The binder covers a mostly helical surface of an Rni-like superfamily protein from Anaeramoeba flamelloides, where leucine and isoleucine side chains lie among lysines and glutamates. The binder is a 119-residue nanobody (VHH), numbered sequentially along its chain rather than by an antibody convention. All structures and binding effects described here come from computation, not experiment.

Target sequence: MGMVIDELSQRQKEEFKNDLQRLILNDQTFTVLTLNYQIGDEEMQALSESLKINQTLTYLCFPQKRIGTKSMQALGEALKVNQTLTHLFLNNRIGTEGMQALGEALKVNQTLTQLELSRNEIGDAAM

Starting binder sequence: EVQLVESGGGVVQPGGSLRLSCAASGSISGIVVMAWYRQAPGKQRELVALIVGSIVITSADSVKGRFTISRVNAKDTVYLQMNSLRPEDTALYYCYMVQRVGRGLYDYWGQGTLVTVSS

This is the structural model for those sequences.
């Protein structure tokens, strides 16, 4: 039972690890990343750390339905220092605290030119 | 100034094990990558393994299943556990770390520790 689920999870984990390595190594051919699978907070933290180094990715898309507050906070921290990402698409539910983290990042990020917030719940604290 | 201090290299028989360690001198924050590279005589330096966040990646196919990178929490110390060593693993092993400070990106290399695998 668990082996079938673990096999699918293992392939996705290896795909994610490959994407991380390409980001860390600044693979010149890796300019677009679309995350077509579920990742948890640990994976989002690692992705966010890699974005603090990466200078080649210009397009990042999260078509997943949920990105939690911790993950949005990690992404926000990366956006405060990353200067190469220009397109960020968030087709996800993002709560008030996640939107606050994004808003704080946008106060200092000067390179994002397109931010898509489709299917998001935006609260009063949205910036 | 940050210095990376490696240790644990030496001479070992084929099939043996070694554990390399690397620590950053002084207090350092903002380390986003910790890694081990190696360079065998006459060859280009190659990435062996890296850690980003809590995610561990073994990059060199020839060492998968034999080498494991790990870190010590709350310290900027990284290890490389090398098992089932082969003569082909003979190389100078370098610790590598990348630090993010504000908008600055800084990388650091250790001086290397020699691993010799011979009968």
């Amino acid at each position: 039972m668990g082996m079938v689920i673990d096999e699918l999870s293992q392939r996705q984990k290896e795909e994610f690890k490959n994407d991380l390595q390409r980001l860390i190594l600044n693979d010149q051919t890796f300019t677009v990343l679309t995350l077509n699978y579920q990742i948890g907070d640990e994976e989002m933290q690692a992705l966010s750390e890699s974005l603090k180094i990466n200078q080649t990715l210009t397009y990042l898309c999260f078509p997943q339905k949920r990105i939690g507050t911790k993950s949005m906070q990690a992404l926000g921290e990366a956006l405060k220092v990353n200067q190469t990402l220009t397109h960020l698409f968030l087709n996800n539910r993002i709560g008030t605290e996640g939107m606050q983290a994004l808003g704080e990042a946008l106060k200092v990020n000067q390179t994002l030119t397109q931010l898509e917030l489709s299917r998001n719940e935006i609260g009063d604290a949205a910036m | 100034e940050v210095q990376l201090v490696e240790s644990g290299g030496g001479v070992v028989q084929p099939g043996g094990s070694l554990r390399l360690s690397c620590a950053a001198s002084g207090s350092i924050s903002g380390i986003v990558v910790m890694a081990w590279y190696r360079q065998a005589p006459g060859k280009q330096r190659e990435l062996v393994a890296l850690i980003v966040g809590s995610i561990v990646i073994t990059s060199a196919d020839s060492v998968k299943g034999r080498f494991t990178i790990s870190r010590v929490n709350a310290k900027d110390t990284v290890y490389l556990q090398m098992n089932s060593l082969r003569p082909e693993d003979t190389a100078l092993y370098y610790c590598y770390m990348v630090q993010r400070v504000g908008r600055g990106l800084y990388d650091y290399w250790g001086q290397g520790t020699l691993v010799t695998v011979s009968s």

In the starting model, the binder's CDR2 lies across target K17, L20, Q21, I24, A46 and E49. CDR1 and CDR3 converge on target I53, and framework L47 meets target Q21 and L25. Each trial is compared with the parent sequence, the best design up to that point.

## Trial 1: position 52

The mutation is V to L at position 52 in CDR2, where valine touches target I24, A46 and E49. The mutant looks like a large step backward in predicted binding. No reliable complex emerges, possibly because the longer leucine does not fit between the target's helices.

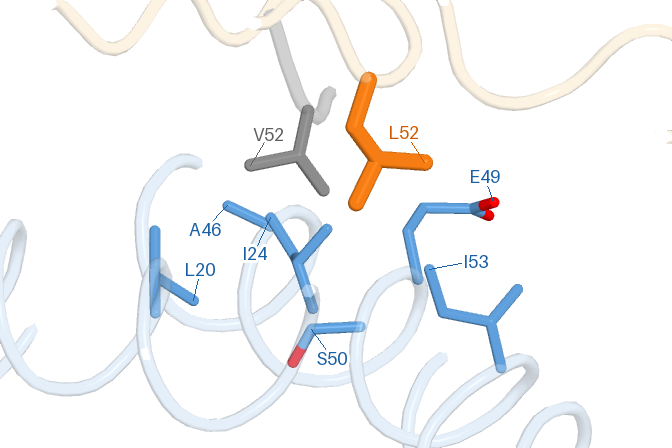
V to L at position 52 near target L20, I24, A46 and E49, with the old side chain gray, the new one orange and target residues blue. Throughout, dashed lines are the polar contacts of just the one model drawn; the text follows the consensus of the predictions, so the two can differ.

## Trial 2: position 59

S to Y at position 59 replaces a CDR2 serine that hydrogen-bonds to target Q21. For predicted binding, this is very harmful, and the binder's placement becomes uncertain. Tyrosine keeps a hydroxyl, but its ring probably holds it too far out to make the same bond.

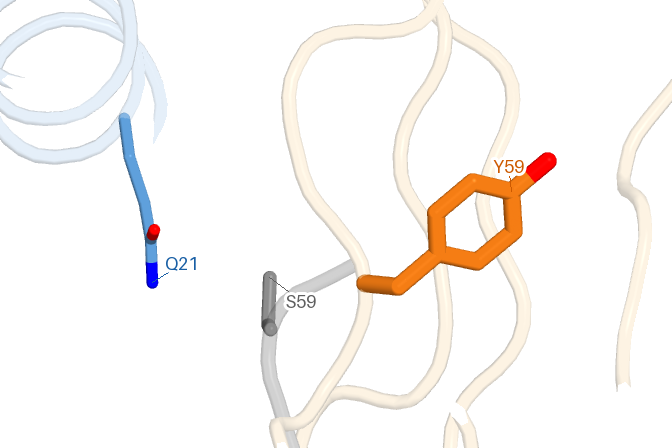
S to Y at position 59, shown with target Q21.

## Trial 3: positions 56 and 100

V to I at position 56 in CDR2 accompanies R to H at position 100 in CDR3. The valine's backbone hydrogen-bonds to target K17, and the arginine lies against target K52 and V81. Grafting both onto the parent sequence greatly improves its predicted grip, and they are carried forward. The new residues keep the same partners, while binder V52 loses target E49, so the contacts do not explain the gain.

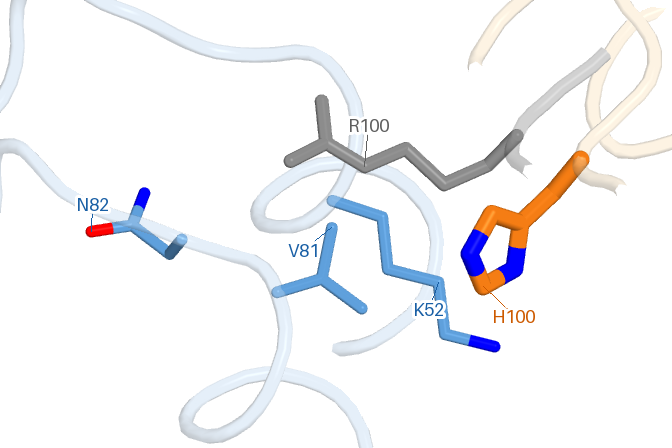
R to H at position 100, shown with target K52, V81 and N82.

## Trial 4: positions 53, 98 and 100

The mutations are G to S at position 53 in CDR2, and V to R at position 98 and H to R at position 100 in CDR3. The glycine has no steady partner, the valine touches target I53, and the histidine meets target K52 and V81. The combination is predicted to be strongly affinity-reducing. No dependable binding mode remains, and this trial cannot assign the loss to one mutation.

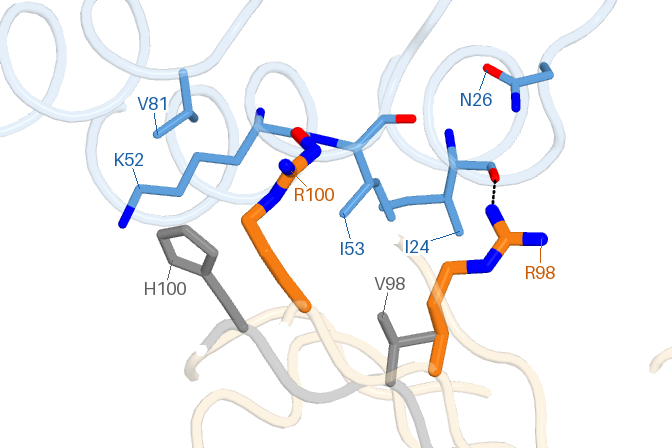
H to R at position 100 and V to R at position 98, shown with target I24, K52, I53 and V81.

## Trial 5: position 53

The binder is changed only by G to S at position 53, which has no lasting target contact. What follows for predicted binding is severe impairment, with no well-defined complex. Glycine permits unusual backbone angles, and this version of CDR2 may depend on that freedom.

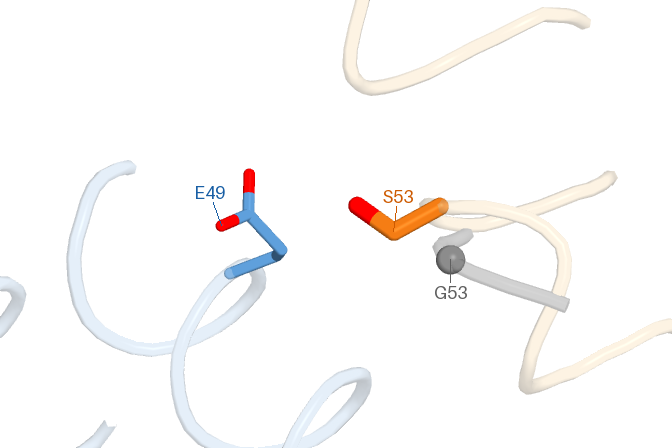
G to S at position 53, laid onto the parent sequence's pose near target E49.

## Trial 6: positions 50 and 57

Two CDR2 residues change: L to M at position 50, which touches target I24, and I to V at position 57, which touches target K17, L20 and Q21. The mutant looks like a wash in predicted binding and is not kept. Methionine adds target Q21, while the shorter valine retains only K17. The gain and loss may offset each other.

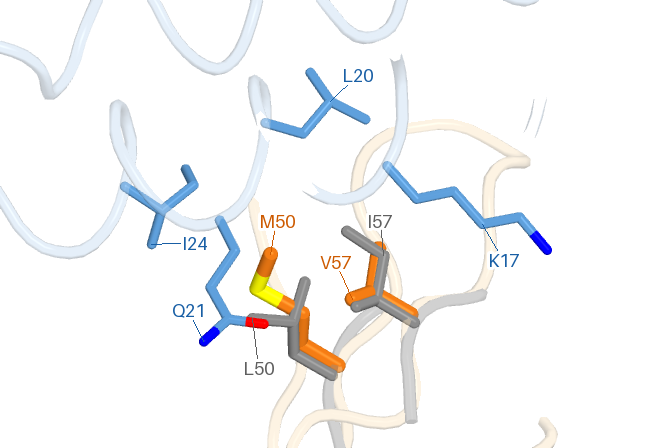
I to V at position 57 and L to M at position 50, shown with target K17, L20, Q21 and I24.

## Trial 7: positions 54 and 100

S to G at position 54 in CDR2 is paired with H to R at position 100. The serine hydrogen-bonds to target E42, and the histidine rests against target K52 and V81. For predicted binding, the pair is highly detrimental, leaving no trustworthy pose. Losing the serine hydroxyl may contribute, but its effect is not isolated.

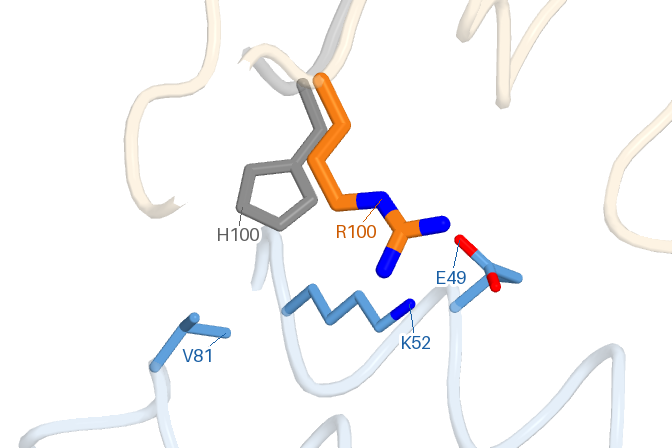
H to R at position 100, shown with target E49, K52 and V81.

## Trial 8: positions 50, 54 and 105

The mutations are L to K at position 50, S to D at position 54 and, in CDR3, L to P at position 105. The old residues meet target I24, E42 and I53, respectively. Adding these to the parent sequence sharply loosens its predicted grip, and no convincing complex forms. Plausible causes include a charge against hydrophobic I24, repulsion between aspartate and E42, and a proline distorting CDR3.

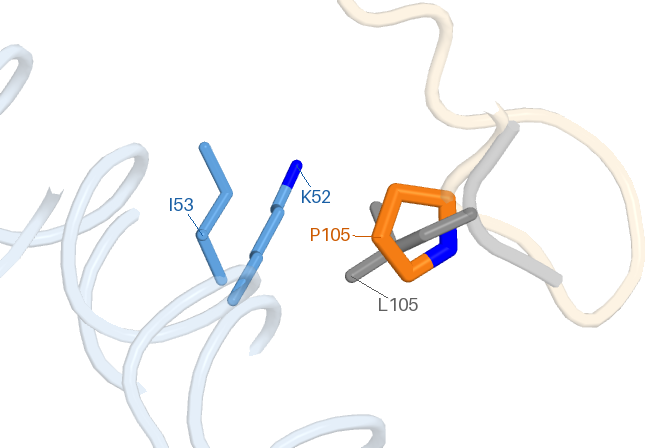
L to P at position 105, laid onto the parent sequence's pose beside target K52 and I53.

## Trial 9: position 100

H to R at position 100 alone replaces the histidine against target K52 and V81. The prediction classes it as strongly affinity-reducing, with no reliable pose. This could by itself account for trials 4 and 7. Yet the starting binder docks with arginine here and differs only at position 56, so the problem appears to depend on the surrounding sequence.

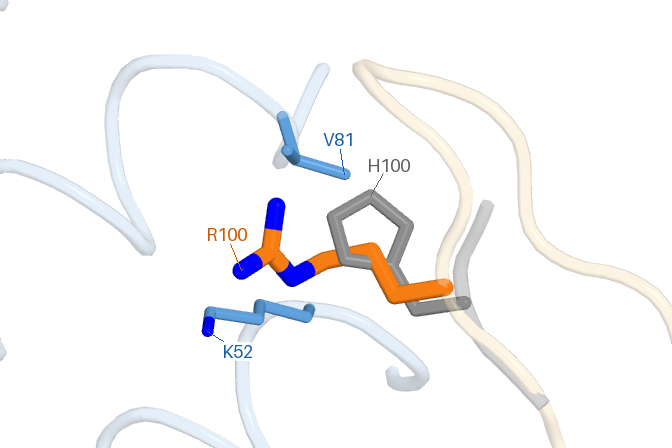
H to R at position 100, shown with target K52 and V81.

## Trial 10: positions 32, 55 and 57

The binder is changed by V to Y at position 32 in CDR1, I to Y at position 55 and I to F at position 57. The valine touches target E49 and I53. Both CDR2 isoleucines touch target K17 and L20, with binder I55 also reaching A46 and I57 reaching Q21. A large impairment of predicted binding follows, and the placement is unresolved. The aromatic rings may together overcrowd the helical surface.

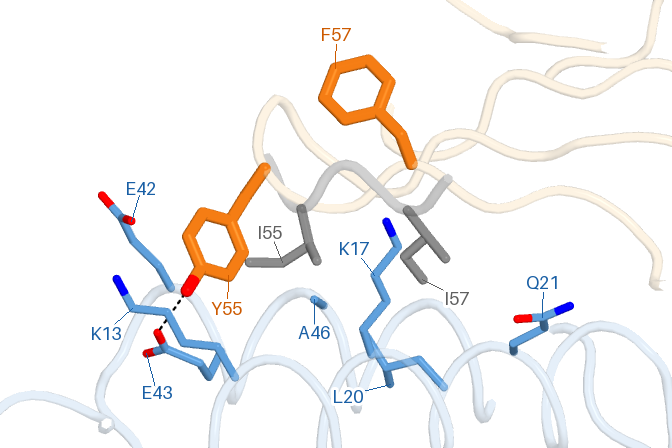
I to Y at position 55 and I to F at position 57, shown with target K17, L20, Q21 and A46.

## Trial 11: positions 53, 56 and 98

This trial combines G to S at position 53, I to P at position 56 and V to R at position 98. The glycine lacks a steady contact, the isoleucine's backbone bonds to target K17, and the valine touches target I53. The mutant looks like an improvement in predicted binding and becomes the parent sequence.

The serine now meets target A46, the proline keeps the backbone bond, and the arginine lies against target I53. Binder L50, V52 and I55 gain target Q21, L20 and E42, respectively, while binder V33 loses target I53. Since the serine alone fared badly, its companions appear to accommodate it, perhaps through proline reshaping CDR2.

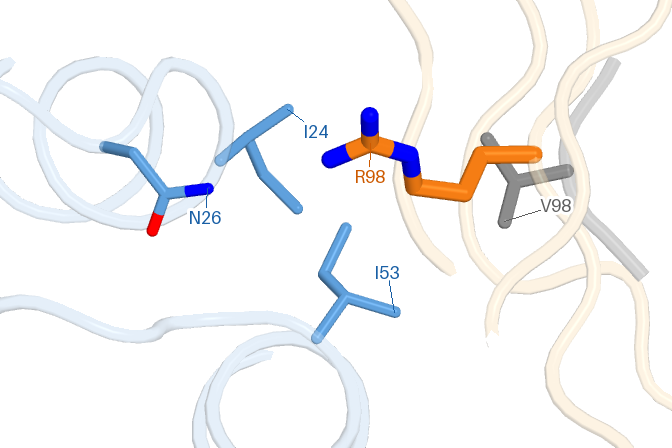
V to R at position 98, shown with target I24, N26 and I53.

## Trial 12: positions 50 and 98

L to E at position 50 and R to W at position 98 replace residues touching target Q21 and I53, respectively. For predicted binding, they are very damaging, and no credible pose is found. Glutamate may be costly to bury, or the rigid tryptophan may not fit where a flexible arginine does.

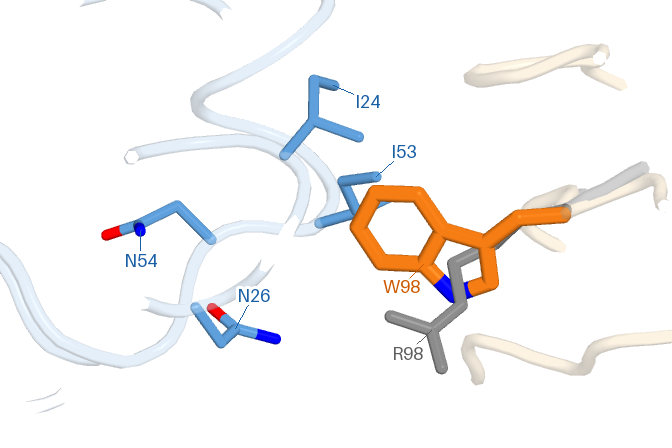
R to W at position 98, laid onto the parent sequence's pose near target I24, N26, I53 and N54.

## Trial 13: position 31

I to L at position 31 alters a CDR1 residue that only grazes target E49. It leaves the predicted grip essentially unchanged and is not kept. The leucine has no steady contact, and binder I55 loses target E42. Position 31 probably lies too far toward the edge for this conservative swap to matter.

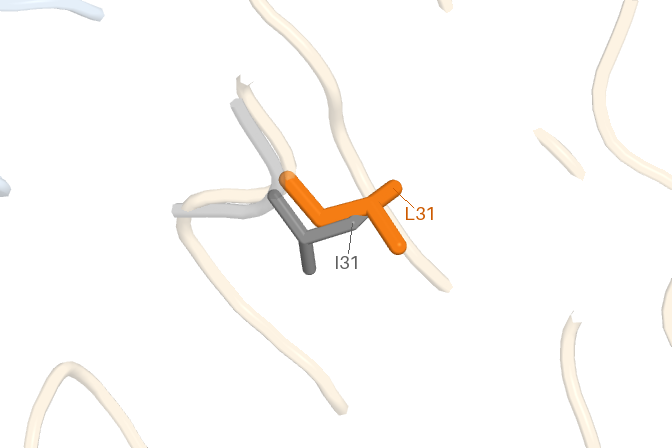
I to L at position 31, with no target residue close enough to be drawn.

## Trial 14: position 100

H to R at position 100 replaces a histidine that now touches only target K52. The mutation is predicted to be affinity-enhancing and is carried forward. Arginine hydrogen-bonds to the backbone of target K52 and lies against K52 and V81. Binder V32 gains target K52, V33 regains target I53, and S53 gains target Q45.

This sequence differs from the trial 4 variant only in having proline rather than isoleucine at position 56. The proline therefore seems to support a pose in which arginine's reach becomes useful.

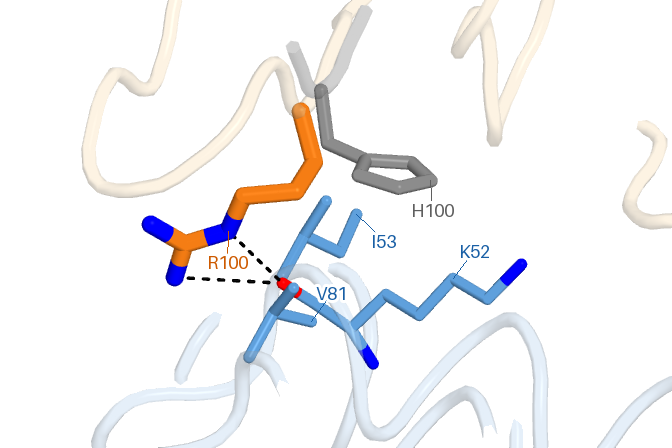
H to R at position 100, shown with target K52, I53 and V81.

## Trial 15: positions 50, 57 and 59

The binder is changed by L to W at position 50, I to P at position 57 and S to T at position 59. All the old residues meet target Q21, the serine through a hydrogen bond. The leucine also touches target I24, and the isoleucine target K17 and L20. Predicted binding is severely impaired, with no settled pose. Tryptophan's bulk, proline's backbone constraint or threonine's extra methyl could each be responsible.

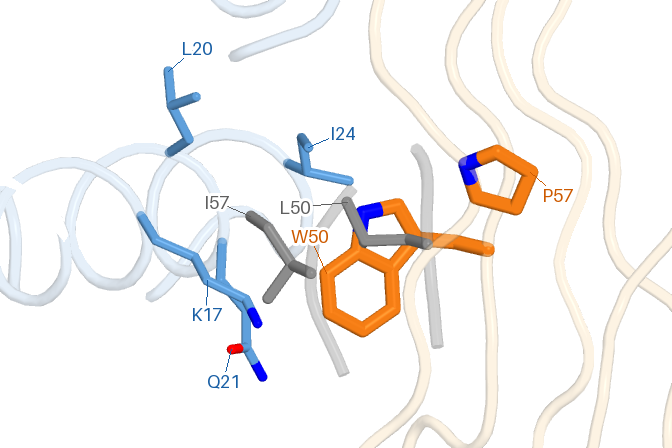
L to W at position 50 and I to P at position 57, shown with target K17, L20, Q21 and I24.

## What the target favors

The best design comes from trial 14. It has a confidently modelled interface and is predicted to bind far better than the start. Its net mutations are G to S at position 53, V to P at position 56 and V to R at position 98.

Final binder sequence: EVQLVESGGGVVQPGGSLRLSCAASGSISGIVVMAWYRQAPGKQRELVALIVSSIPITSADSVKGRFTISRVNAKDTVYLQMNSLRPEDTALYYCYMRQRVGRGLYDYWGQGTLVTVSS

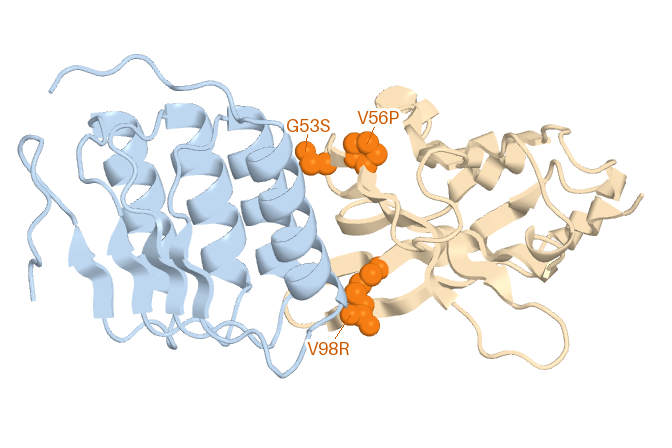
The final complex, with the target pale blue, the binder pale orange and side chains that differ from the start as orange spheres.

The predictions favor aliphatic side chains over the target's hydrophobic patches. Binder L50, V52, I55 and I57 cover the region around target L20 and I24, while binder V32, V33 and L105 surround target I53, joined by R98. Small hydroxyl side chains suit the polar partners, with binder S54 bonding to target E42 and S59 to target Q21.

Proline at binder position 56 keeps the backbone bond to target K17. Serine at 53 and arginine at 100 are favored in the background carrying P56 and R98, but each fares badly in the one carrying I56 and V98, so these residues are best transferred as a set.

The predictions disfavor leucine at binder position 52 and tyrosine at 59. With less certainty, because the mutations come in groups, they also argue against charge at 50, aromatic bulk at 32, 50, 55, 57 or 98, loss of serine at 54, and proline at 57 or 105.